Student: The target is General stress protein FMN-binding split barrel domain-containing protein.

Target sequence: MHLKEKIATIIQGQRTGVLSTVRNDKPHSAFMMFFHEDFVLYVATDRNSKKITDIKKNSNVHVLLGREGKKLDEDYIEVEGIASIEEDQTLKNKFWTNSLKRWLLGAEDPNYVLIKINPDTIYYIDSAGTTEPEFLRL

Starting antibody Fv: VH: EVKLVESEGGLVQPGSSMKFSCTASGFIFSNYMMAWVRQVPGKGLEWVANISAVAGLTDYLDSLKSRFIISRDNAKNILYLQMSSLKSEDTATYYCARMGFPEDSEYWGQGTTLTVSS VL: DIVMTQSQKFMSTSVGDRVSVTCKASQNIDDNVAWYQQKPGQSPKALIYSASLRESGVPDRFTGSGSGTDFTLTINNVQSEDLAYFCQQSHTTPHTFGGGTKLEIK

The predicted pose of the binder on its target:
């Protein structure tokens, strides 16, 4: 399978993953629900979250997506990218899901925003534990 | 330190009205969605209502929305629950709760008890 | 409304045991389940969200699992306290709770 297809399989749909940001020169990580268009990743969040504050100060982010599920032997990706805040209502409506109702009232909630993550490099790590992962530079 | 303090509860007659307040401190109140949850003796926990951080969006348990109004005063850091036409089944402990994303823990107040006695 | 069923209202156990508390949803709710702990005379405390993710500060002896309709909270190394555990779904409003499971510690 071509590298782009392997990566696309991992990011397909709505998936829980890890978003890492820089906060006071240290990494901080949280589980987030990820959405996508092509290789661009989106995270639904509250505009007042600490991740938003982090990104406004330093837009460099890292994403871990894959092995959050049921099997530790699954392939995963690491994404190095640049984050920005996306408030387009059409995209917010597109990515709205009832899974967000725990934290947001609806797609029209004034606190609902997206973190847009433009990937620079995507590393593909297979379950065999290779020392030199394949990567896609974008 | 995050604190949520509900106003004093009480004993009221059926058909009465009552308003609970919840005073918030230790966090930026206007940044958070807030909720009321009640614990009904014998029936357990029931979600009552949510209100968005910027007042304007609310959501209610359908059976309560004609009688209960959630509101907030972001300048005073106070969450409210206005209850009208009270019934005996409204007898419960009412909790004020701060909702948040996973990096901010969900926090509940100590609760306040309403008794509606015929 | 989605009904959340905790079929065991009481479970007897001992300090140090491993206990599994179950919760069944009346329809598929994906992983949109939270677990709460309540001590006598206290408000509920959130332990688990999204079926398996621990809230900040929650010890790793609490483990959530399941998806779809069947969910489990596993408690390793049970502590000597009377505690109640509740599941909650957030898939659709109203966000309904299970009836609770009380551990009776011997």
């Amino acid at each position: 399978m071509h590298l782009k297809e392997k990566i696309a399989t991992i990011i397909q749909g709505q998936r829980t993953g890890v978003l890492s940001t820089v906060r006071n020169d240290k990494p901080h990580s949280a589980f987030m629900m990820f959405f996508h268009e092509d290789f661009v990743l989106y995270v639904a969040t509250d505009r007042n979250s600490k991740k938003i504050t982090d990104i406004k100060k330093n837009s460099n982010v890292h994403v871990l997506l894959g092995r959050e599920g049921k099997k530790l032997d699954e392939d995963y990706i690491e994404v190095e990218g640049i984050a920005s805040i996306e408030e387009d209502q059409t995209l917010k409506n597109k990515f709205w899901t009832n899974s967000l109702k725990r934290w947001l009232l609806g797609a029209e909630d004034p606190n609902y925003v997206l973190i847009k993550i433009n990937p620079d490099t995507i590393y593909y790590i297979d379950s065999a534990g290779t020392t030199e992962p394949e990567f896609l530079r974008l | 330190e995050v604190k949520l303090v509900e106003s004093e509860g009480g004993l009221v007659q059926p058909g009465s009205s009552m308003k609970f307040s919840c005073t918030a401190s230790g966090f930026i109140f206007s940044n958070y969605m807030m909720a009321w949850v009640r614990q009904v003796p014998g029936k357990g926990l029931e979600w009552v209502a949510n209100i968005s951080a910027v007042a304007g969006l609310t959501d209610y348990l359908d059976s309560l929305k004609s009688r209960f109004i959630i509101s907030r005063d972001n300048a005073k850091n106070i969450l409210y629950l206005q209850m009208s036409s009270l019934k005996s089944e409204d007898t419960a402990t009412y909790y004020c709760a701060r909702m948040g994303f996973p990096e901010d823990s969900e926090y509940w107040g100590q609760g306040t008890t309403l008794t509606v006695s015929s | 409304d989605i009904v959340m069923t905790q079929s065991q209202k009481f479970m007897s156990t001992s300090v140090g045991d491993r206990v599994s508390v179950t919760c069944k949803a009346s329809q598929n709710i994906d992983d949109n389940v939270a677990w709460y702990q309540q001590k006598p005379g206290q408000s509920p405390k959130a332990l688990i969200y999204s079926a398996s993710l621990r809230e900040s500060g929650v010890p790793d002896r609490f483990t959530g699992s399941g998806s779809g309709t069947d969910f489990t909270l596993t408690i390793n190394n049970v502590q000597s306290e009377d505690l109640a555990y509740f599941c909650q779904q957030s898939h659709t409003t109203p966000h309904t709770f299970g009836g609770g499971t009380k551990l009776e510690i011997k």

Tutor: Every structure and binding effect discussed here is computed rather than measured.

Student: How does H:Phe101Leu with H:Asp104Trp compare in predicted affinity with the starting sequence, numbering each chain sequentially?

Tutor: It is predicted to fall far short, with no reliable bound arrangement. In the parent sequence, H:Phe101 rests against Thr45, Asp46, Trp103 and Leu104 (unprefixed residues are the target's), and H:Asp104 forms a salt bridge with Lys50. Losing either the ring or the charge from CDR-H3 could be responsible.

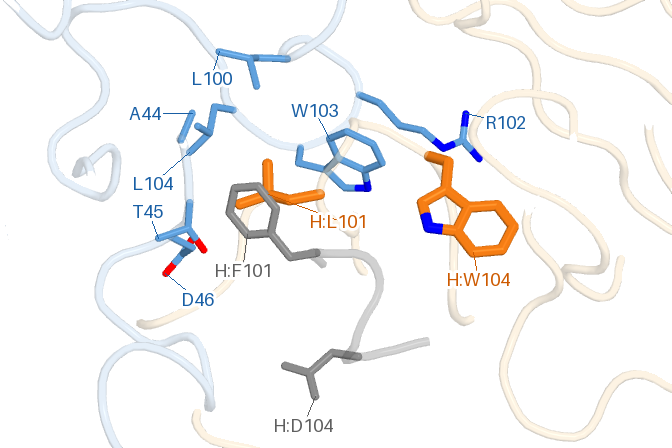
H:Phe101Leu and H:Asp104Trp are overlaid on the parent pose, with old side chains gray, new ones orange, and target residues, including Trp103 and Leu104, blue. Each close-up shows one of several predicted models, with close polar atoms joined by dashes; a bond that most other predictions lack is treated as absent in the text.

Student: What's the likely effect of H:Gly100Arg with L:Leu53Asp?

Tutor: A large predicted loss in binding, with no convincing pose. H:Gly100 normally makes a backbone hydrogen bond to Trp103, where arginine may not fit. In CDR-L2, aspartate puts a charge where leucine covers the nonpolar Phe31.

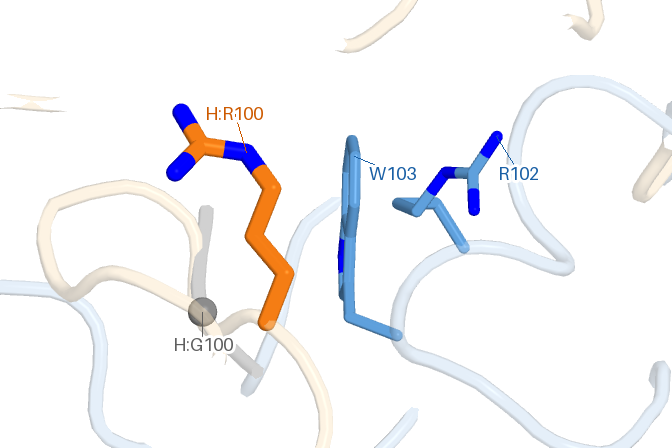
H:Gly100Arg is shown with target Arg102 and Trp103.

Student: In what direction, if any, would H:Gly100Ser with H:Asp104Arg move binding?

Tutor: Sharply downward, by prediction, and the placement becomes uncertain. Arginine replaces the acid paired with Lys50, plausibly turning attraction into repulsion. Serine adds a polar group near Trp103, but its share cannot be separated.

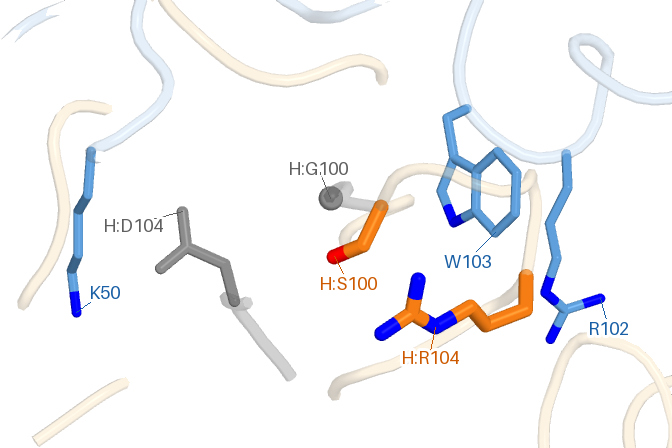
H:Gly100Ser and H:Asp104Arg are overlaid on the parent pose beside target Lys50, Arg102 and Trp103.

Student: What do H:Met33Ile and L:Gln88Asp do to the strength of the complex?

Tutor: They are expected to weaken it. In CDR-H1, the shorter, branched isoleucine keeps methionine's contacts with Leu104 and Leu105 but misses Trp103. In CDR-L3, aspartate turns a hydrogen bond to Arg102 into a salt bridge, yet L:Ser90 loses Arg102 and H:Val54 loses Pro110. The lost packing may outweigh the new charge pair.

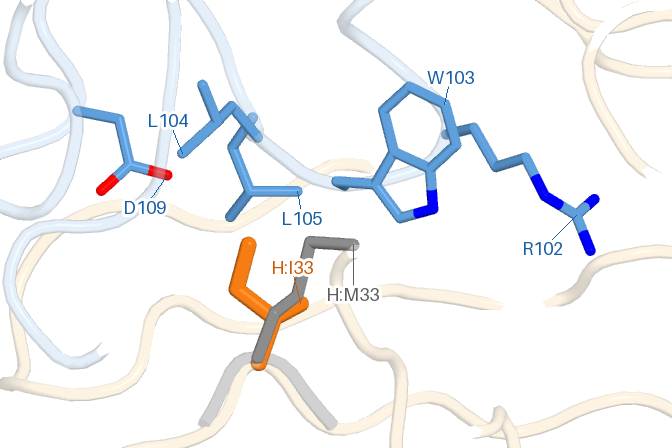
H:Met33Ile is shown with target Trp103, Leu104 and Leu105.

Student: What's the binding verdict on H:Asn50Asp with H:Pro102Ile?

Tutor: Unfavorable: weaker predicted binding. Aspartate still touches Leu105, and isoleucine keeps proline's Trp103 contact while adding Met32. However, neighboring H:Glu103 loses its salt bridge to Arg23. That loss, or placing a charge against leucine, may be the cost.

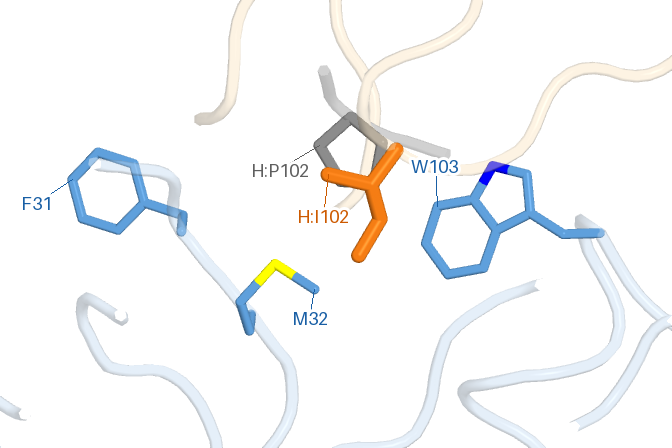
H:Pro102Ile is shown with target Phe31, Met32 and Trp103.

Student: I need a binder at least as good as the parent sequence. Does H:Glu106Pro with L:Thr92Trp clear that bar?

Tutor: No, it is predicted to fall far below it, without a dependable pose. Proline removes the salt bridge from H:Glu106 to Arg102 and may distort the base of CDR-H3. Tryptophan adds considerable bulk where L:Thr92 only grazes Asn98.

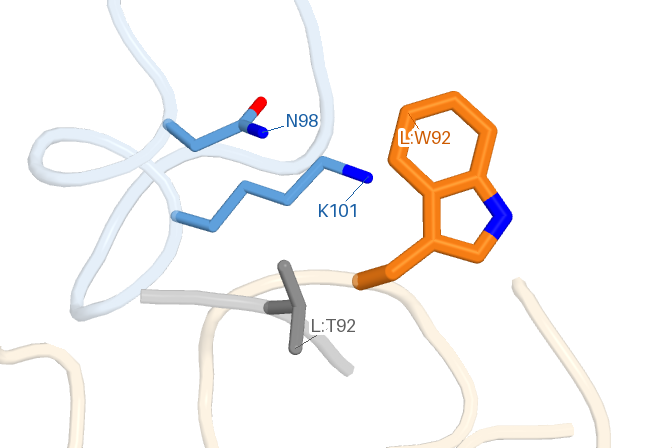
L:Thr92Trp is shown with target Asn98 and Lys101.

Student: How does H:Glu103Tyr with H:Glu106Lys compare with the parent sequence?

Tutor: Its computed binding is far poorer, and no clear complex emerges. Tyrosine cannot reproduce the salt bridges from H:Glu103 to Arg23 and Lys51, while lysine reverses the charge facing Arg102. Together they probably spoil the loop's match to a positively charged surface.

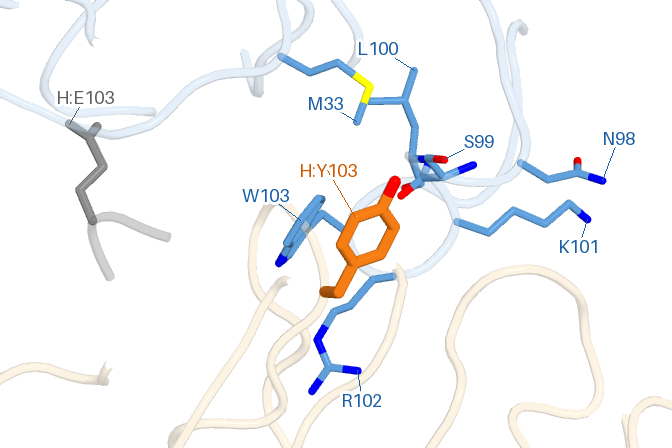
H:Glu103Tyr is overlaid on the parent pose, with target Lys101, Arg102 and Trp103 among the residues drawn.

Student: What's the likely effect of H:Val54Leu with L:Gln88Glu?

Tutor: A predicted loss in binding. In CDR-H2, valine sits against Pro110, whereas leucine finds no stable partner. Glutamate converts glutamine's hydrogen bond with Arg102 into a salt bridge, but L:Asn32 loses its hydrogen bond to Ser99. Again an acid here pairs with Arg102 without an overall gain, although the accompanying mutation could be masking a benefit.

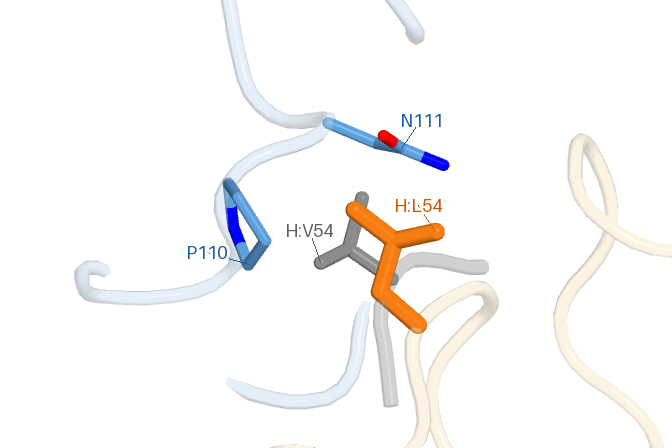
H:Val54Leu is shown with target Pro110 and Asn111.

Student: In what direction, if any, would H:Phe101Pro with H:Pro102His move binding?

Tutor: The predicted move is steeply downward, with the placement unresolved. Both original residues lie against Trp103, and phenylalanine also reaches Thr45, Asp46 and Leu104. Removing that ring and shifting the proline by one position could both empty a contact site and reshape the loop.

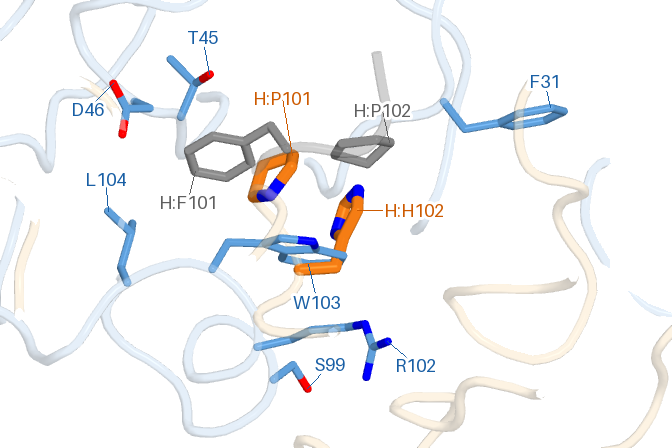
H:Phe101Pro and H:Pro102His are overlaid on the parent pose beside target Thr45, Asp46, Trp103 and Leu104.

Student: What do H:Ser52Arg and H:Leu57Tyr do to the strength of the complex?

Tutor: They are predicted to weaken it greatly, leaving no trustworthy arrangement. Both original CDR-H2 residues contact Leu105, and H:Leu57 also meets Pro110. The replacements are larger and bring a charge and a hydroxyl group, so they may crowd this nonpolar patch.

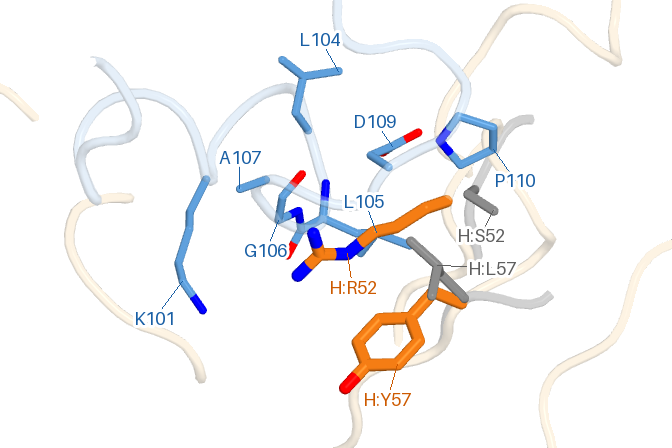
H:Ser52Arg and H:Leu57Tyr are overlaid on the parent pose beside target Leu105, Asp109 and Pro110.

Student: What's the binding verdict on H:Asn31His with H:Met99Lys?

Tutor: Favorable: stronger predicted binding, so both mutations enter the parent sequence. In CDR-H1, histidine stays against Asn48 but gives up asparagine's hydrogen bond to it. In CDR-H3, methionine only brushes Arg102, and lysine puts a like charge near it. Neither change looks helpful, so these contacts do not explain the gain.

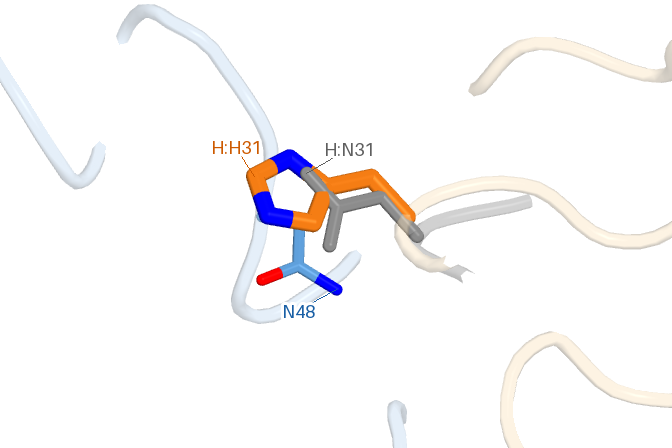
H:Asn31His is shown with target Asn48.

Student: I need to at least match this new parent sequence. Does H:Ile51Pro with L:Ala34Met clear that bar?

Tutor: No, its computed binding falls far short, and its pose is uncertain. H:Ile51 has only marginal contact with Leu105, as does L:Ala34 with Arg102. The damage may be structural: proline could disturb the backbone supporting CDR-H2, and methionine in CDR-L1 could crowd the space around Arg102.

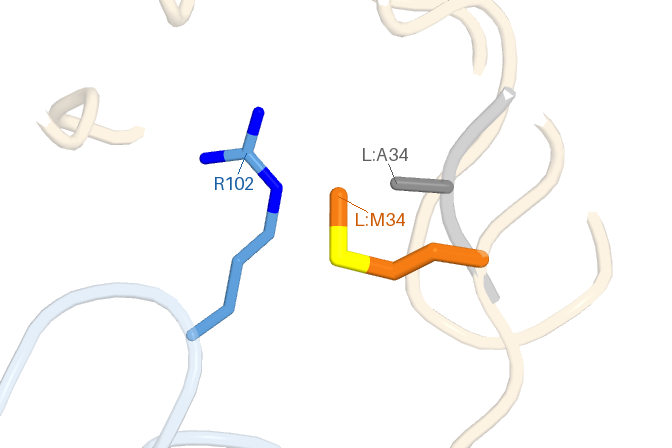
L:Ala34Met is shown with target Arg102.

Student: How does H:Pro102Glu with L:His95Gln compare with the parent sequence?

Tutor: It matches it closely in predicted affinity, and the parent sequence stays. Glutamate trades proline's place against Trp103 for contact with Ser49 and a hydrogen bond to the Lys50 backbone. Glutamine, like histidine, just skims Lys101. Salt bridges appear from H:Glu103 to Lys50 and from L:Glu55 to Arg102, and H:Lys99 no longer sits close to Arg102. However, hydrogen bonds from H:Gly100 to Trp103 and from H:Glu103 to the Lys50 backbone disappear, so gains and losses may cancel.

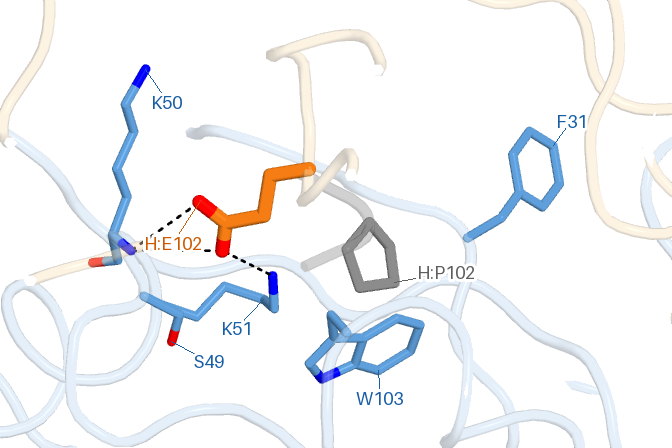
H:Pro102Glu is shown with target Ser49, Lys50 and Trp103.

Student: What's the likely effect of H:Leu57Phe with H:Phe101Val?

Tutor: A large loss in modelled binding. H:Phe57 keeps Pro110 and exchanges Asp109 for Glu108. H:Val101 merely grazes Arg102, abandoning the ring's contacts with Ala44, Thr45, Asp46, Trp103 and Leu104. Elsewhere, H:Ser52 settles against Leu105 and L:Glu55 pairs with Arg102, but L:Leu53 leaves Phe31 and L:Gln88 loses its hydrogen bond to Arg102. The missing ring is the likelier cause, since every variant replacing H:Phe101 fares badly, though none changes it alone.

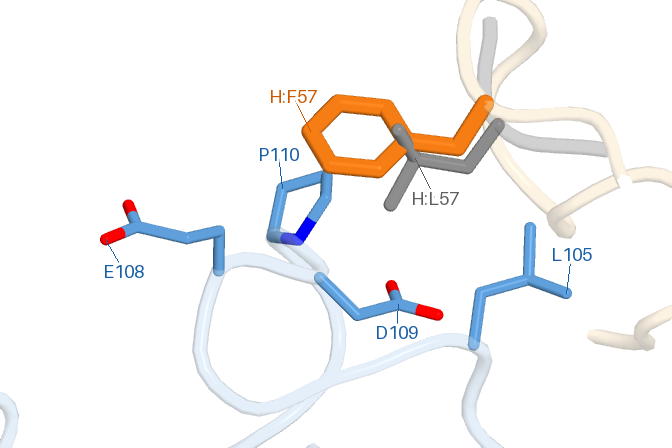
H:Leu57Phe is shown with target Glu108, Asp109 and Pro110.

Student: In what direction, if any, would H:Ile51Leu with H:Ser52Asp move binding?

Tutor: The predicted direction is downward. Leucine loses isoleucine's faint contact with Leu105. Serine lightly touches Leu105, Asp109 and Asn111, while aspartate sits more firmly against Leu105 but brings a negative charge near Asp109. That repulsion may contribute, along with H:Met33 losing Leu104.

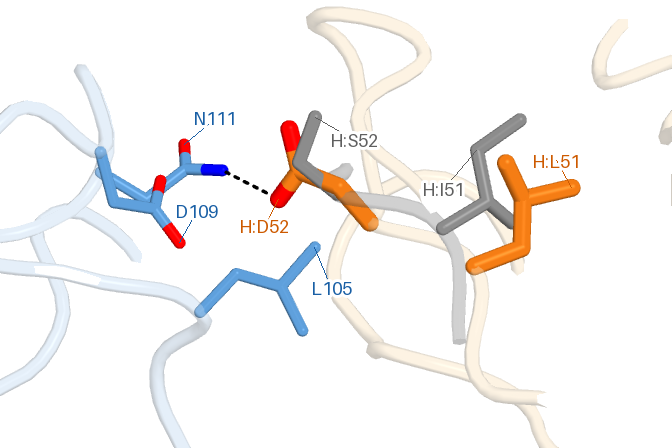
H:Ser52Asp and H:Ile51Leu are shown with target Leu105, Asp109 and Asn111.

Student: What do H:Gly100Ala and L:His91Asp do to the strength of the complex?

Tutor: They are predicted to strengthen it, and both are kept. Alanine preserves the backbone hydrogen bond to Trp103, and in CDR-L3 aspartate retains histidine's hydrogen bonds and packing with Asn98. H:Glu103 gains contact with Ala30 while losing its packing against Lys50 and its hydrogen bonds to the Lys50 and Lys51 backbones. Alanine might stiffen the loop, and aspartate might suit the basic surface nearby, but the contacts give no clear explanation.

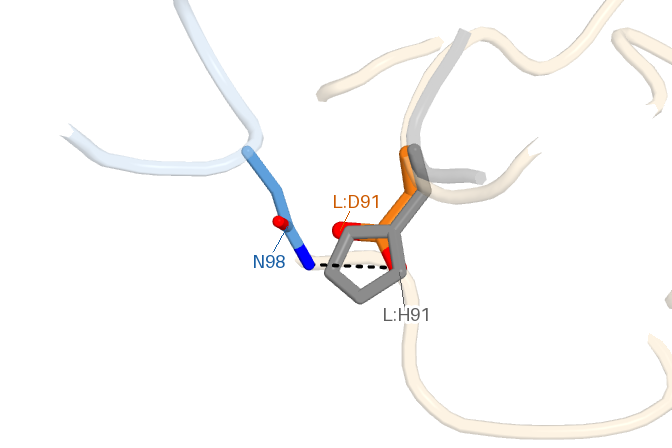
L:His91Asp is shown with target Asn98.

Student: Which design is best overall?

Tutor: The one carrying H:Asn31His, H:Met99Lys, H:Gly100Ala and L:His91Asp. It is predicted to bind far better than the start, with a confidently modelled interface.

Final sequence: VH: EVKLVESEGGLVQPGSSMKFSCTASGFIFSHYMMAWVRQVPGKGLEWVANISAVAGLTDYLDSLKSRFIISRDNAKNILYLQMSSLKSEDTATYYCARKAFPEDSEYWGQGTTLTVSS VL: DIVMTQSQKFMSTSVGDRVSVTCKASQNIDDNVAWYQQKPGQSPKALIYSASLRESGVPDRFTGSGSGTDFTLTINNVQSEDLAYFCQQSDTTPHTFGGGTKLEIK

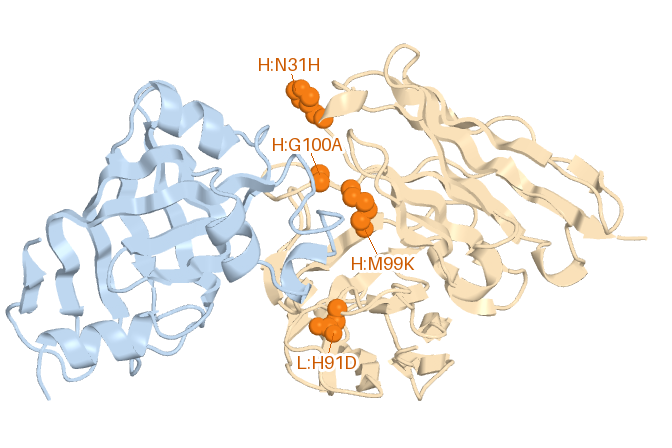
The final complex is shown with the target pale blue, the binder pale orange, and side chains that differ from the start as orange spheres.

Student: What does this target want from a binder?

Tutor: The predictions favor a close fit around the loop from Arg102 to Leu105, although paired mutations leave each residue's role an inference. Trp103 and its neighboring leucines suit an aromatic ring at H:Phe101 and a flexible nonpolar chain at H:Met33, with a small residue such as H:Ala100 supplying a backbone hydrogen bond. Moderate nonpolar side chains at H:Val54, H:Leu57 and L:Leu53 cover Pro110, Leu105 and Phe31.

They also favor acids at H:Glu103, facing Arg23 and Lys51, and H:Glu106, facing Arg102, along with keeping H:Asp104. Neutral L:Tyr36 and L:Gln88 hydrogen-bond to Arg102, while polar L:Asn32 and L:Asp91 hold Ser99 and Asn98.

They argue against removing the H:Phe101 ring, dropping or reversing the CDR-H3 acids, adding bulk or charge to CDR-H2 near Leu105, and introducing prolines into these loops. An extra salt bridge is no assurance of a better design when existing contacts are lost with it.